Side-chain replacements in a minibinder against B1L550

The target was the protein with UniProt accession B1L550, or a domain of it, with this sequence: MRLPEELLERARDIHSEAPSHRIKLDRVGSFGLKVPVEFKGFLLLAEADVWVSLPEGRRGVDLSRQVEAIYELSNPPKDPFSLCREAAISLLEKLNYADSSGVSIRFDAPLQDGESLKYYGVEISSIASDEIINKIRVEILGMTACPCTAELIRAYKSSEIAATHTQRSLGILEVSTKAEHPDPDKLASIIERAMSSPLRTYTKRPDEGGLVIRSLSNARLAEDVVREMIHLFLEEFGHLPEDTHILAAVRSMESVHMHDIYAERSFSLDEIRKEISSH

The starting minibinder had this sequence: SEFTVEAERNGVRVTITVTRDGEEIRVTVEIEKDGKRIRFEYRFTSPEKLEKILKEIERIIRLFGADPEEVKRLIEEARRLAEEILERL

The two are predicted to dock like this:
């Protein structure tokens, strides 16, 4: 059933009224929207959140215009990074009472893995006001091998190949910058190279054996995985603006423990350079 | 080197600045309409990204209701400036 449009003349415009309590809101939005995106030739289903700020003198946000803004830009499907930035700017333009807008987009990114594909997690966001801040978070699983147990076994057996426990570890890189979003594949590569070995979608037994041997030969503490991620990040992305903020972290699901190990460092490019140059 | 192009029509002011910093090209866009201003930038080192970036900039400027002919002129001038910088790399 469609109601007569002439009722719009008789109904109050609730959204444009002043609220009873004049309190500004930081984020008012529509969360969990499903949007199609195109990434490296793949059509992916992504999940998006959209929001704007709401000034103290306005009672409500035109929520249908928020949803319209991102859906109009998502048809036909396009690059999720362009969609994220364009939608954030469109929200700010369409909802002119807002001081800021934001969009986040989450999807699983395909990555070539020999003859097959594997996937890693990506969440991007863009916050628009008088400037745009772009954020990307990449999460990918890798394999870590314990160096403490490896060293003990080397001392016991005097072997060229150490044995130790191995486990899955989740590596995390998060970047917030005024420049455009960094390439997620490069971030995922940094994480994988910092680990003892990458994880594969599927292996045959000879390849599986090689993967385990590689991880044992490259045993690393979680702390040193984080340090290696930072080192590799600076080599690849040291050109970003000095006020770029980074978080590097590892959560290791230790195979011999009932609990996880966690290591993390956050920094700005300016901060980390001063720290390194002081040594 | 730094090159700036501007256009202003129908209450929409657009400024595109193309800068070379070593091996990097920086494109900064500023759009002003009805007292509201937004600034954003792109940084890249390879010429194949230029066309994608310029297409995104054009789409964003059009969201503000800028004159289509002025937008085409502005984007073409920005392309010319960026290509001139790239030839010198």
């Amino acid at each position: 059933m469609r109601l007569p449009e002439e009722l719009l003349e008789r109904a109050r415009d609730i959204h444009s009224e002043a609220p009873s309590h004049r309190i500004k809101l930081d984020r008012v939005g529509s969360f969990g929207l499903k949007v199609p995106v195109e990434f490296k030739g793949f059509l992916l289903l992504a999940e998006a959140d959209v929001w704007v700020s709401l000034p103290e003198g306005r009672r409500g946000v035109d929520l249908s215009r928020q949803v319209e803004a991102i859906y109009e830009l998502s048809n036909p499907p396009k690059d999720p990074f362009s969609l994220c930035r364009e939608a954030a700017i469109s929200l700010l333009e369409k909802l002119n009472y807002a001081d800021s807008s934001g969009v986040s987009i989450r999807f699983d990114a395909p990555l070539q893995d020999g003859e097959s594909l594997k996937y890693y997690g990506v969440e991007i966001s863009s916050i628009a006001s008088d400037e745009i801040i772009n954020k990307i978070r990449v999460e990918i699983l890798g394999m870590t091998a314990c160096p403490c147990t490896a060293e003990l076994i080397r001392a016991y057996k005097s072997s060229e190949i150490a044995a130790t426990h191995t486990q899955r570890s989740l590596g995390i890189l998060e970047v917030s910058t005024k420049a455009e979003h960094p390439d997620p594949d490069k971030l995922a590569s940094i994480i994988e190279r910092a680990m003892s070995s990458p994880l594969r979608t599927y292996t045959k037994r000879p390849d599986e054996g090689g993967l385990v041997i590689r991880s044992l030969s490259n045993a690393r503490l979680a702390e040193d995985v984080v340090r290696e991620m930072i080192h590799l990040f600076l080599e690849e992305f040291g050109h970003l603006p000095e006020d770029t903020h980074i978080l590097a972290a590892v959560r290791s699901m230790e195979s011999v423990h009932m609990h996880d190990i966690y290591a993390e460092r956050s920094f700005s490019l300016d901060e980390i350079r001063k720290e390194i140059s002081s040594h | 080197s730094e090159f700036t192009v501007e256009a202003e029509r129908n209450g929409v002011r657009v400024t595109i600045t193309v800068t070379r910093d070593g091996e990097e090209i920086r494109v900064t866009v500023e759009i002003e309409k009805d007292g509201k201003r937004i600034r954003f930038e792109y940084r890249f080192t390879s010429p194949e990204k230029l066309e994608k970036i310029l297409k995104e900039i054009e789409r964003i400027i059009r969201l503000f209701g800028a004159d289509p002919e002025e937008v085409k002129r502005l984007i073409e001038e920005a392309r010319r400036l960026a290509e001139e910088i790239l030839e010198r790399l």

Nothing was measured at the bench, so all the structures and effects on binding are a model's predictions.

The first design made two replacements in the binder, F40I on strand 4 and I60S on helix 1. F40 had rested against the target's I89 and I132, and I60 against its E86 and I89. Predicted affinity fell steeply, and the model could no longer place the binder reliably. Shrinking both side chains probably stripped the hydrophobic cover from target I89, though their separate effects were unknown.

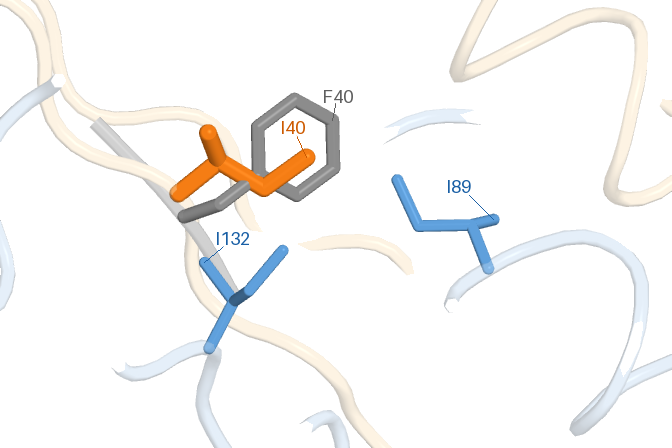
F40I beside target I89 and I132, with the old side chain in gray, the new one in orange and target residues in blue. These views use one predicted model apiece and draw its polar contacts as dashes; the discussion ignores those that don't recur across predictions.

Again from the starting sequence, the second design combined E24N and K33H on strand 3 with R39N on strand 4. E24 had grazed target H239, K33 had formed a salt bridge with target E93, and the backbone of R39 had paired with those of target D130 and I132. The set was predicted to be strongly deleterious. No dependable binding mode emerged. Losing the salt bridge may have contributed, as may asparagine's poor fit to a strand.

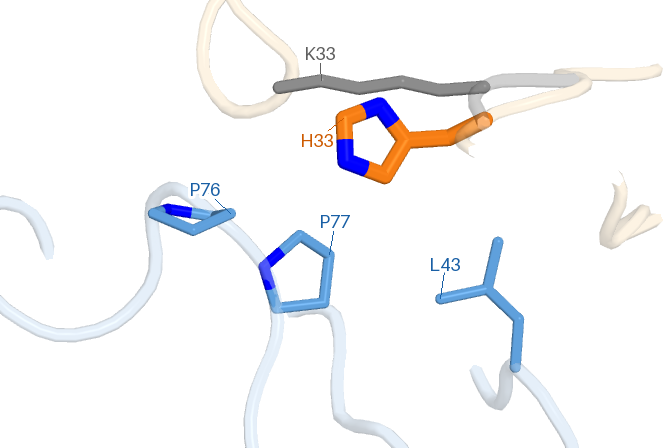
K33H, with the old binder overlaid on the new pose, near target L43, P76 and P77.

The third design brought A7F to strand 1 and E41L and R43T to strand 4. A7 had no stable contact with the target, and E41 only brushed its K178, A179, E180 and P241. R43 lay against target A179 and P241 and hydrogen-bonded to the backbone of H239. Predicted affinity rose sharply, and this design succeeded the start as the reference, the best so far and the base for further replacements. L41 packed against target K178 and A179, T43 made a backbone hydrogen bond to target E180, and binder K52 settled against target D79. Leucine plausibly suited the nonpolar parts of this patch better than a carboxylate beside E180, but no single replacement could be credited.

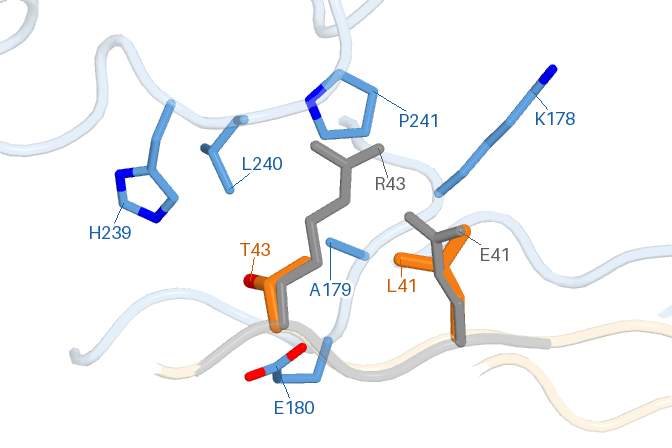
R43T and E41L, with target K178 to E180 and H239 to P241.

Next came L41M with I53Y. In the reference, L41 touched target K178 and A179, while I53, on helix 1, had no lasting partner on the target. The pair was predicted to be neutral and was not kept. M41 retained the packing and paired its backbone with target E180, and Y53 leaned on that same glutamate. However, binder Y42 lost its contact with E180, and binder R37 its salt bridge to target D130, so gains and losses may have cancelled.

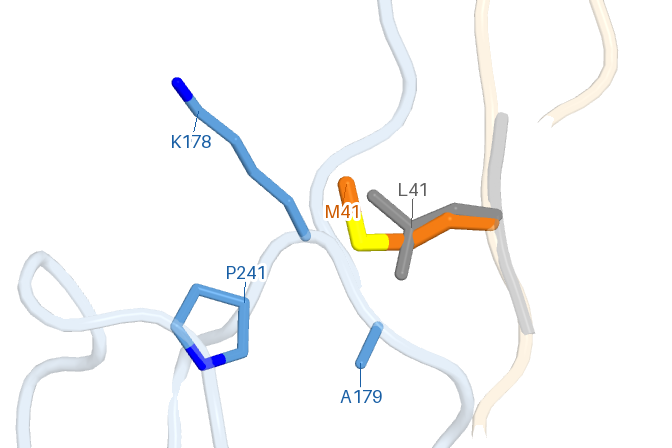
L41M beside target K178, A179 and P241.

The fifth design, V18A, trimmed a strand 2 residue that did not engage the target. Predicted affinity held about level, and the reference stayed. The alanine made no contact either. Elsewhere, binder K49 gained a salt bridge to target E180, while those from binder R37 and K52 to target D130 and D79 disappeared, which suggested that these surface pairings could be traded at little cost.

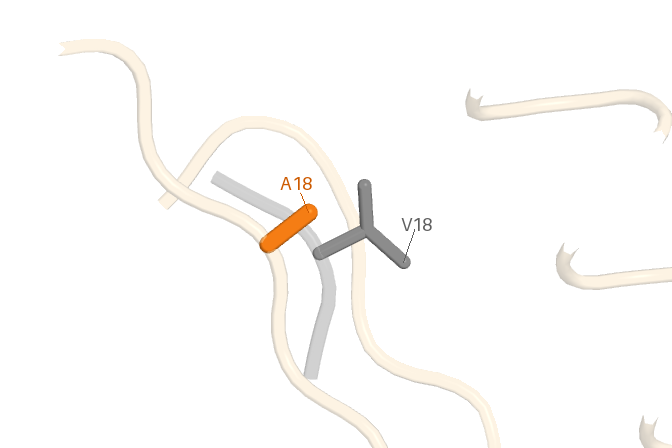
V18A, with no target residue near enough to be drawn.

In the sixth design, F7A accompanied F64W. F7 had no regular target contact, whereas F64, on helix 1, lay against target I89 and E93. Together they were predicted to be neutral, and neither was adopted. W64 kept those partners, reached target L92 and hydrogen-bonded to the backbone of I89, while binder L63 came away from target S90. The site seemed to have room for a larger ring, although a benefit from one replacement could have hidden a cost from the other.

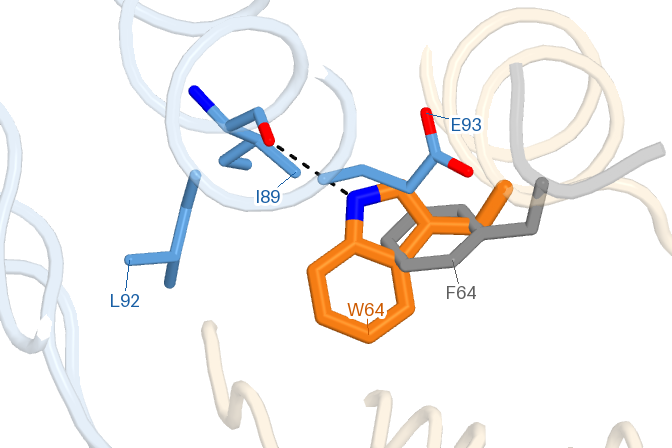
F64W with target I89, L92 and E93.

The seventh design joined F7A to K49E and I53A on helix 1. None of the three old residues consistently touched the target. Predicted affinity fell. The new residues made no steady contacts, and the salt bridges from binder R37 and K52 were lost. Perhaps a negative charge at 49 was unwelcome near target E180, or the alanines gave the binder's fold less support.

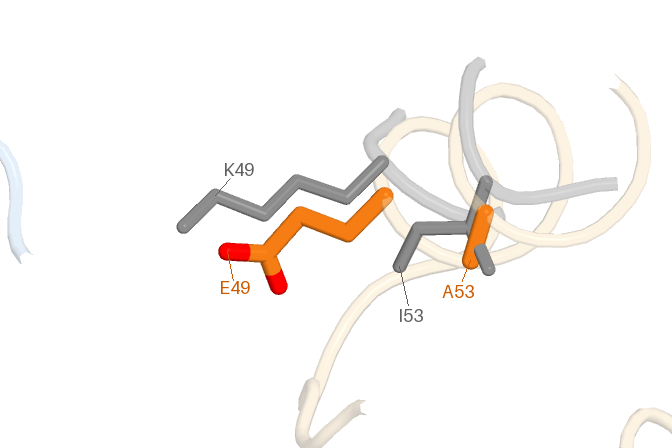
K49E and I53A, with no target residue within drawing range.

F7A was then paired with E58L, at another helix 1 position that had no hold on the target. This combination was predicted to be strongly deleterious. Neither new residue engaged the target, so the contacts offered no explanation. An effect on the binder's own structure was possible, but F7A was never tested alone, and the loss could not be assigned to either replacement.

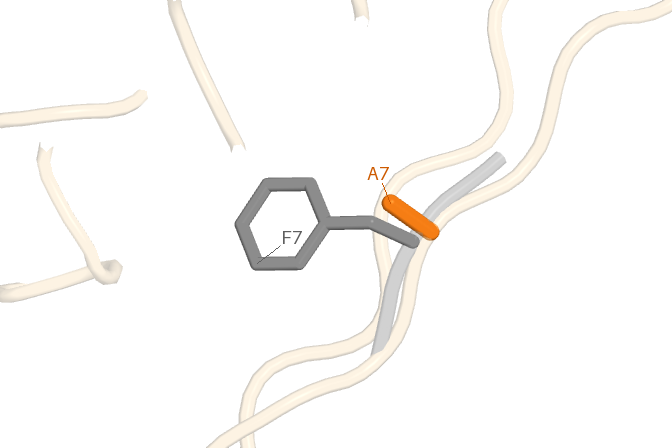
F7A, with no target residue close enough to show.

The ninth design carried K36R on strand 4 and L63M on helix 1. K36 had hydrogen-bonded to the target backbone at N96 and A98, and L63 had touched target S90. A slight rise in predicted affinity made this the new reference. R36 kept the hydrogen bonds and also lay against target L92, while M63 extended across target L73, E86 and S90. Either longer side chain might have helped by covering a little more surface.

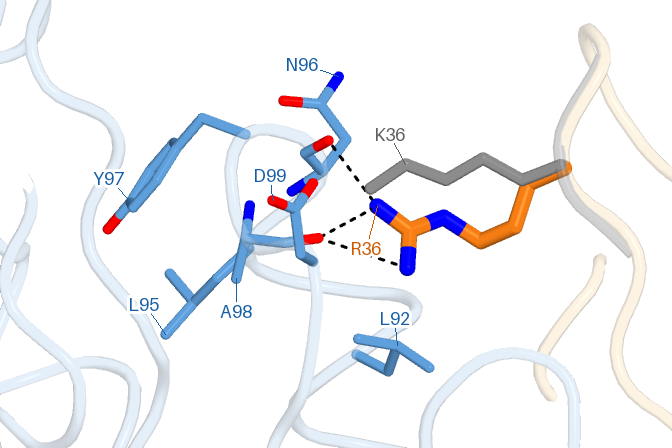
K36R with target L92 and the stretch from L95 to D99.

On that background came R59K alone. This helix 1 arginine packed against target E86 and formed a salt bridge with it, close to the like charge of target K78. The replacement was predicted to be deleterious. Lysine kept the salt bridge, stayed near K78 and touched target L73, but it no longer packed against E86, and binder L41 lost a backbone hydrogen bond to target E180. Charge alone was apparently insufficient, and arginine's broad, flat end probably fitted E86 better.

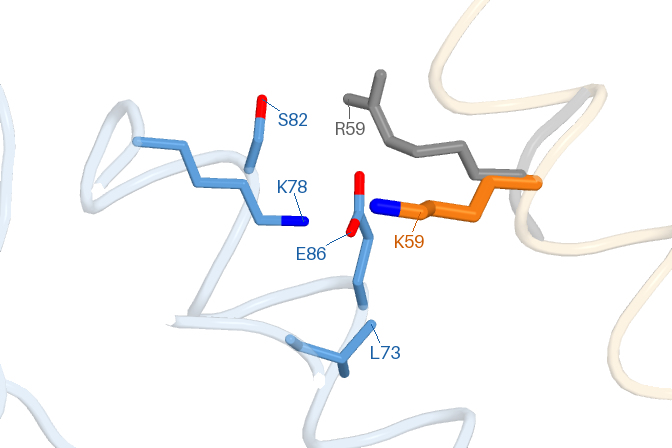
R59K among target L73, K78, S82 and E86.

The eleventh design tested I53Y by itself, where the isoleucine still lacked a firm target contact. Predicted affinity was essentially unchanged, and isoleucine stayed. The tyrosine reached target E180, and binder R39 gained a salt bridge to target E131, but binder K49 came near the like charge of target K186. The added contacts seemed to bring no net advantage.

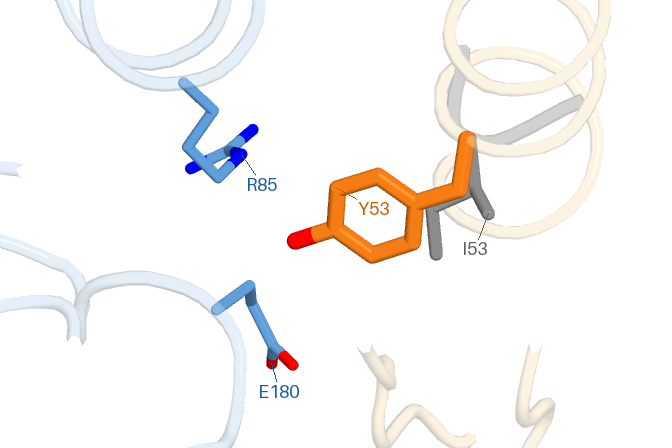
I53Y with target R85 and E180.

The twelfth design combined R20V on strand 2, T43V on strand 4 and R73E on helix 2. Of these binder residues, only T43 had engaged the target, through its backbone hydrogen bond to E180. The trio was predicted to be beneficial and became the reference. V43 preserved that bond and added packing against target A179 and H239, while V20 and E73 stayed out of contact. Exchanging threonine's hydroxyl for a methyl plausibly suited this patch, though the other two replacements may have acted indirectly.

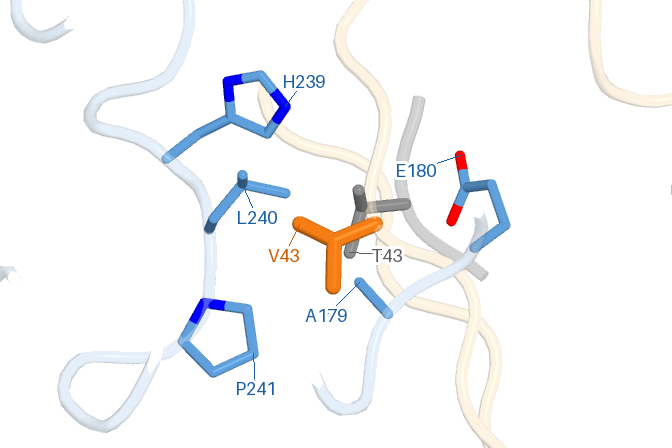
T43V with target A179, E180 and H239 to P241.

E23K then reversed the charge of a binder loop residue with no steady partner on the target. It was predicted to be neutral and was left behind. K23 found no partner either. Binder R37 regained its salt bridge to target D130 and binder V43 reached target P241, without evident benefit.

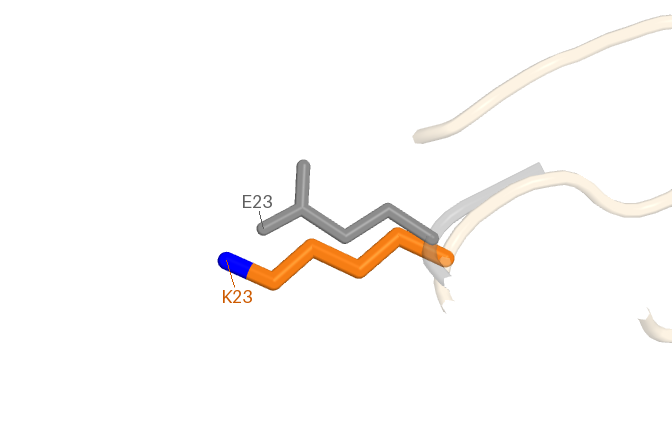
E23K, with no target residue near enough to appear.

The fourteenth design returned to L41M with I53Y. By now L41 both packed against target K178 and A179 and shared a backbone hydrogen bond with E180, which I53 just grazed. Predicted affinity rose slightly, and both replacements entered the reference. M41 touched only target K178, while Y53 packed against target E180 and hydrogen-bonded to it. That bond had been absent from the two earlier, neutral designs containing Y53, so it might explain the small gain, although methionine's share was not isolated.

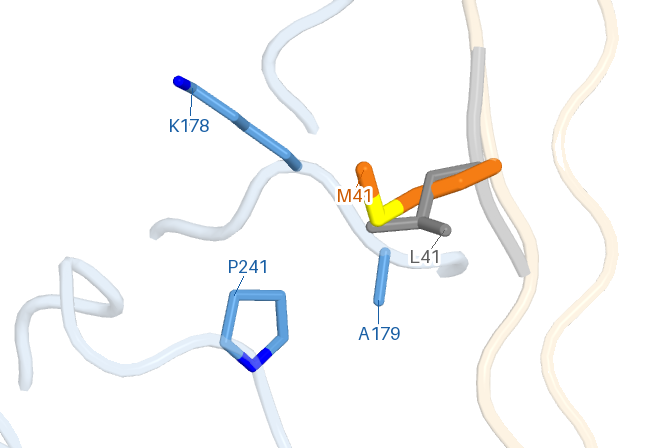
L41M near target K178, A179 and P241.

The next design put E23R in the binder's loop and A82I in its helix 2, neither position having held a target contact. Predicted affinity fell. The new side chains stayed off the target too, and although binder R26 and M41 gained contacts with target H239 and P241 respectively, the interface did not account for the decline. The bulkier isoleucine may have crowded the binder's own fold.

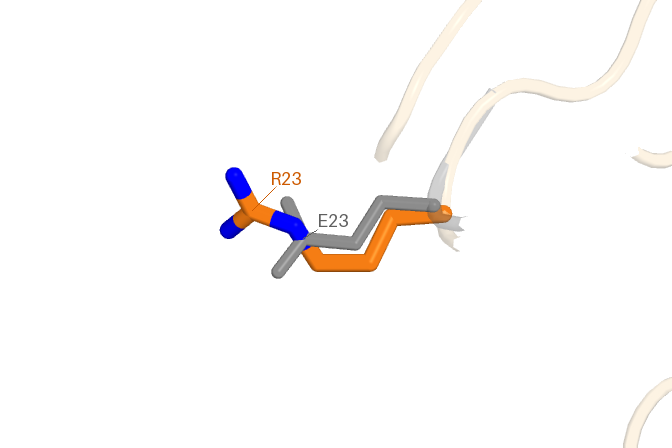
E23R, with no target residue close enough for inclusion.

T45V changed a binder loop threonine that rested against target H239. The predicted effect was neutral, so the threonine remained. Valine did not maintain the contact, which suggested that it had contributed little.

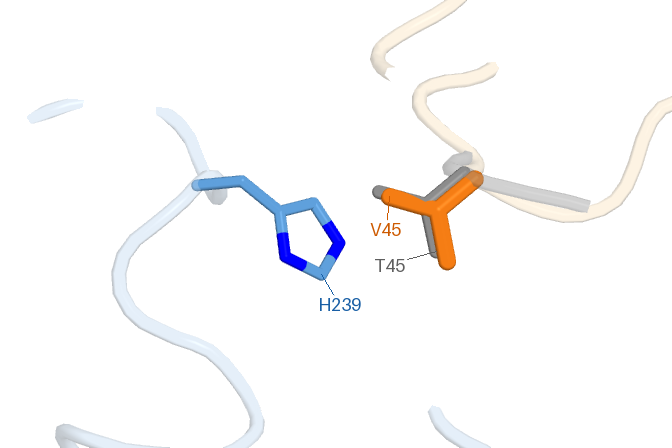
T45V with target H239.

The seventeenth design paired T15R on strand 2 with E73R on helix 2, both at binder positions without stable target contacts. Predicted affinity hardly moved, and the reference stood. Neither arginine engaged the target, and binder M41 merely shifted from target K178 to A179. Unless T15R masked a cost, restoring R73 was harmless, hinting that R73E had mattered little in the twelfth design.

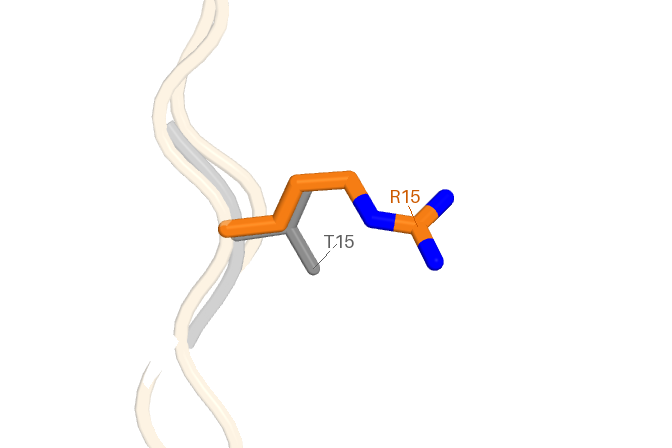
T15R, with no target residue near enough to display.

The best design overall was therefore the fourteenth, which differed from the start by A7F, R20V, K36R, E41M, R43V, I53Y, L63M and R73E. Its interface was modelled with confidence, and its predicted affinity was far higher than at the start.

Its sequence was: SEFTVEFERNGVRVTITVTVDGEEIRVTVEIEKDGRRIRFMYVFTSPEKLEKYLKEIERIIRMFGADPEEVKELIEEARRLAEEILERL

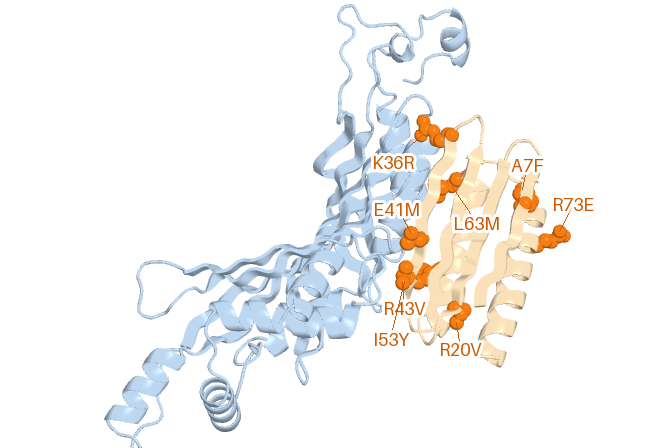
The whole final complex, with the target in pale blue, the binder in pale orange and side chains that differ from the start as orange spheres.

So what did this target want from a binder? The predictions favored large hydrophobic side chains around target I89 and I132, supplied by binder I38, F40, I60 and F64, beside a strand whose backbone paired with target D130 and I132 at binder position 39. Farther along that strand, they favored leucine or methionine at 41 and valine at 43, facing target K178 to E180 and H239 to P241, though these always arrived with other replacements. Arginine was preferred to lysine at binder 59, against target E86. Slight predicted gains came with R36 and M63 together, and with a hydrogen-bonding Y53 alongside M41. Around these, the best design retained salt bridges from binder K33, K52 and E56 to target E93, D79 and R85 respectively.

The predictions argued against shrinking binder F40 and I60 together, against combining E24N, K33H and R39N, and against treating positions outside the interface as free to change, since several designs altered only there lost predicted affinity.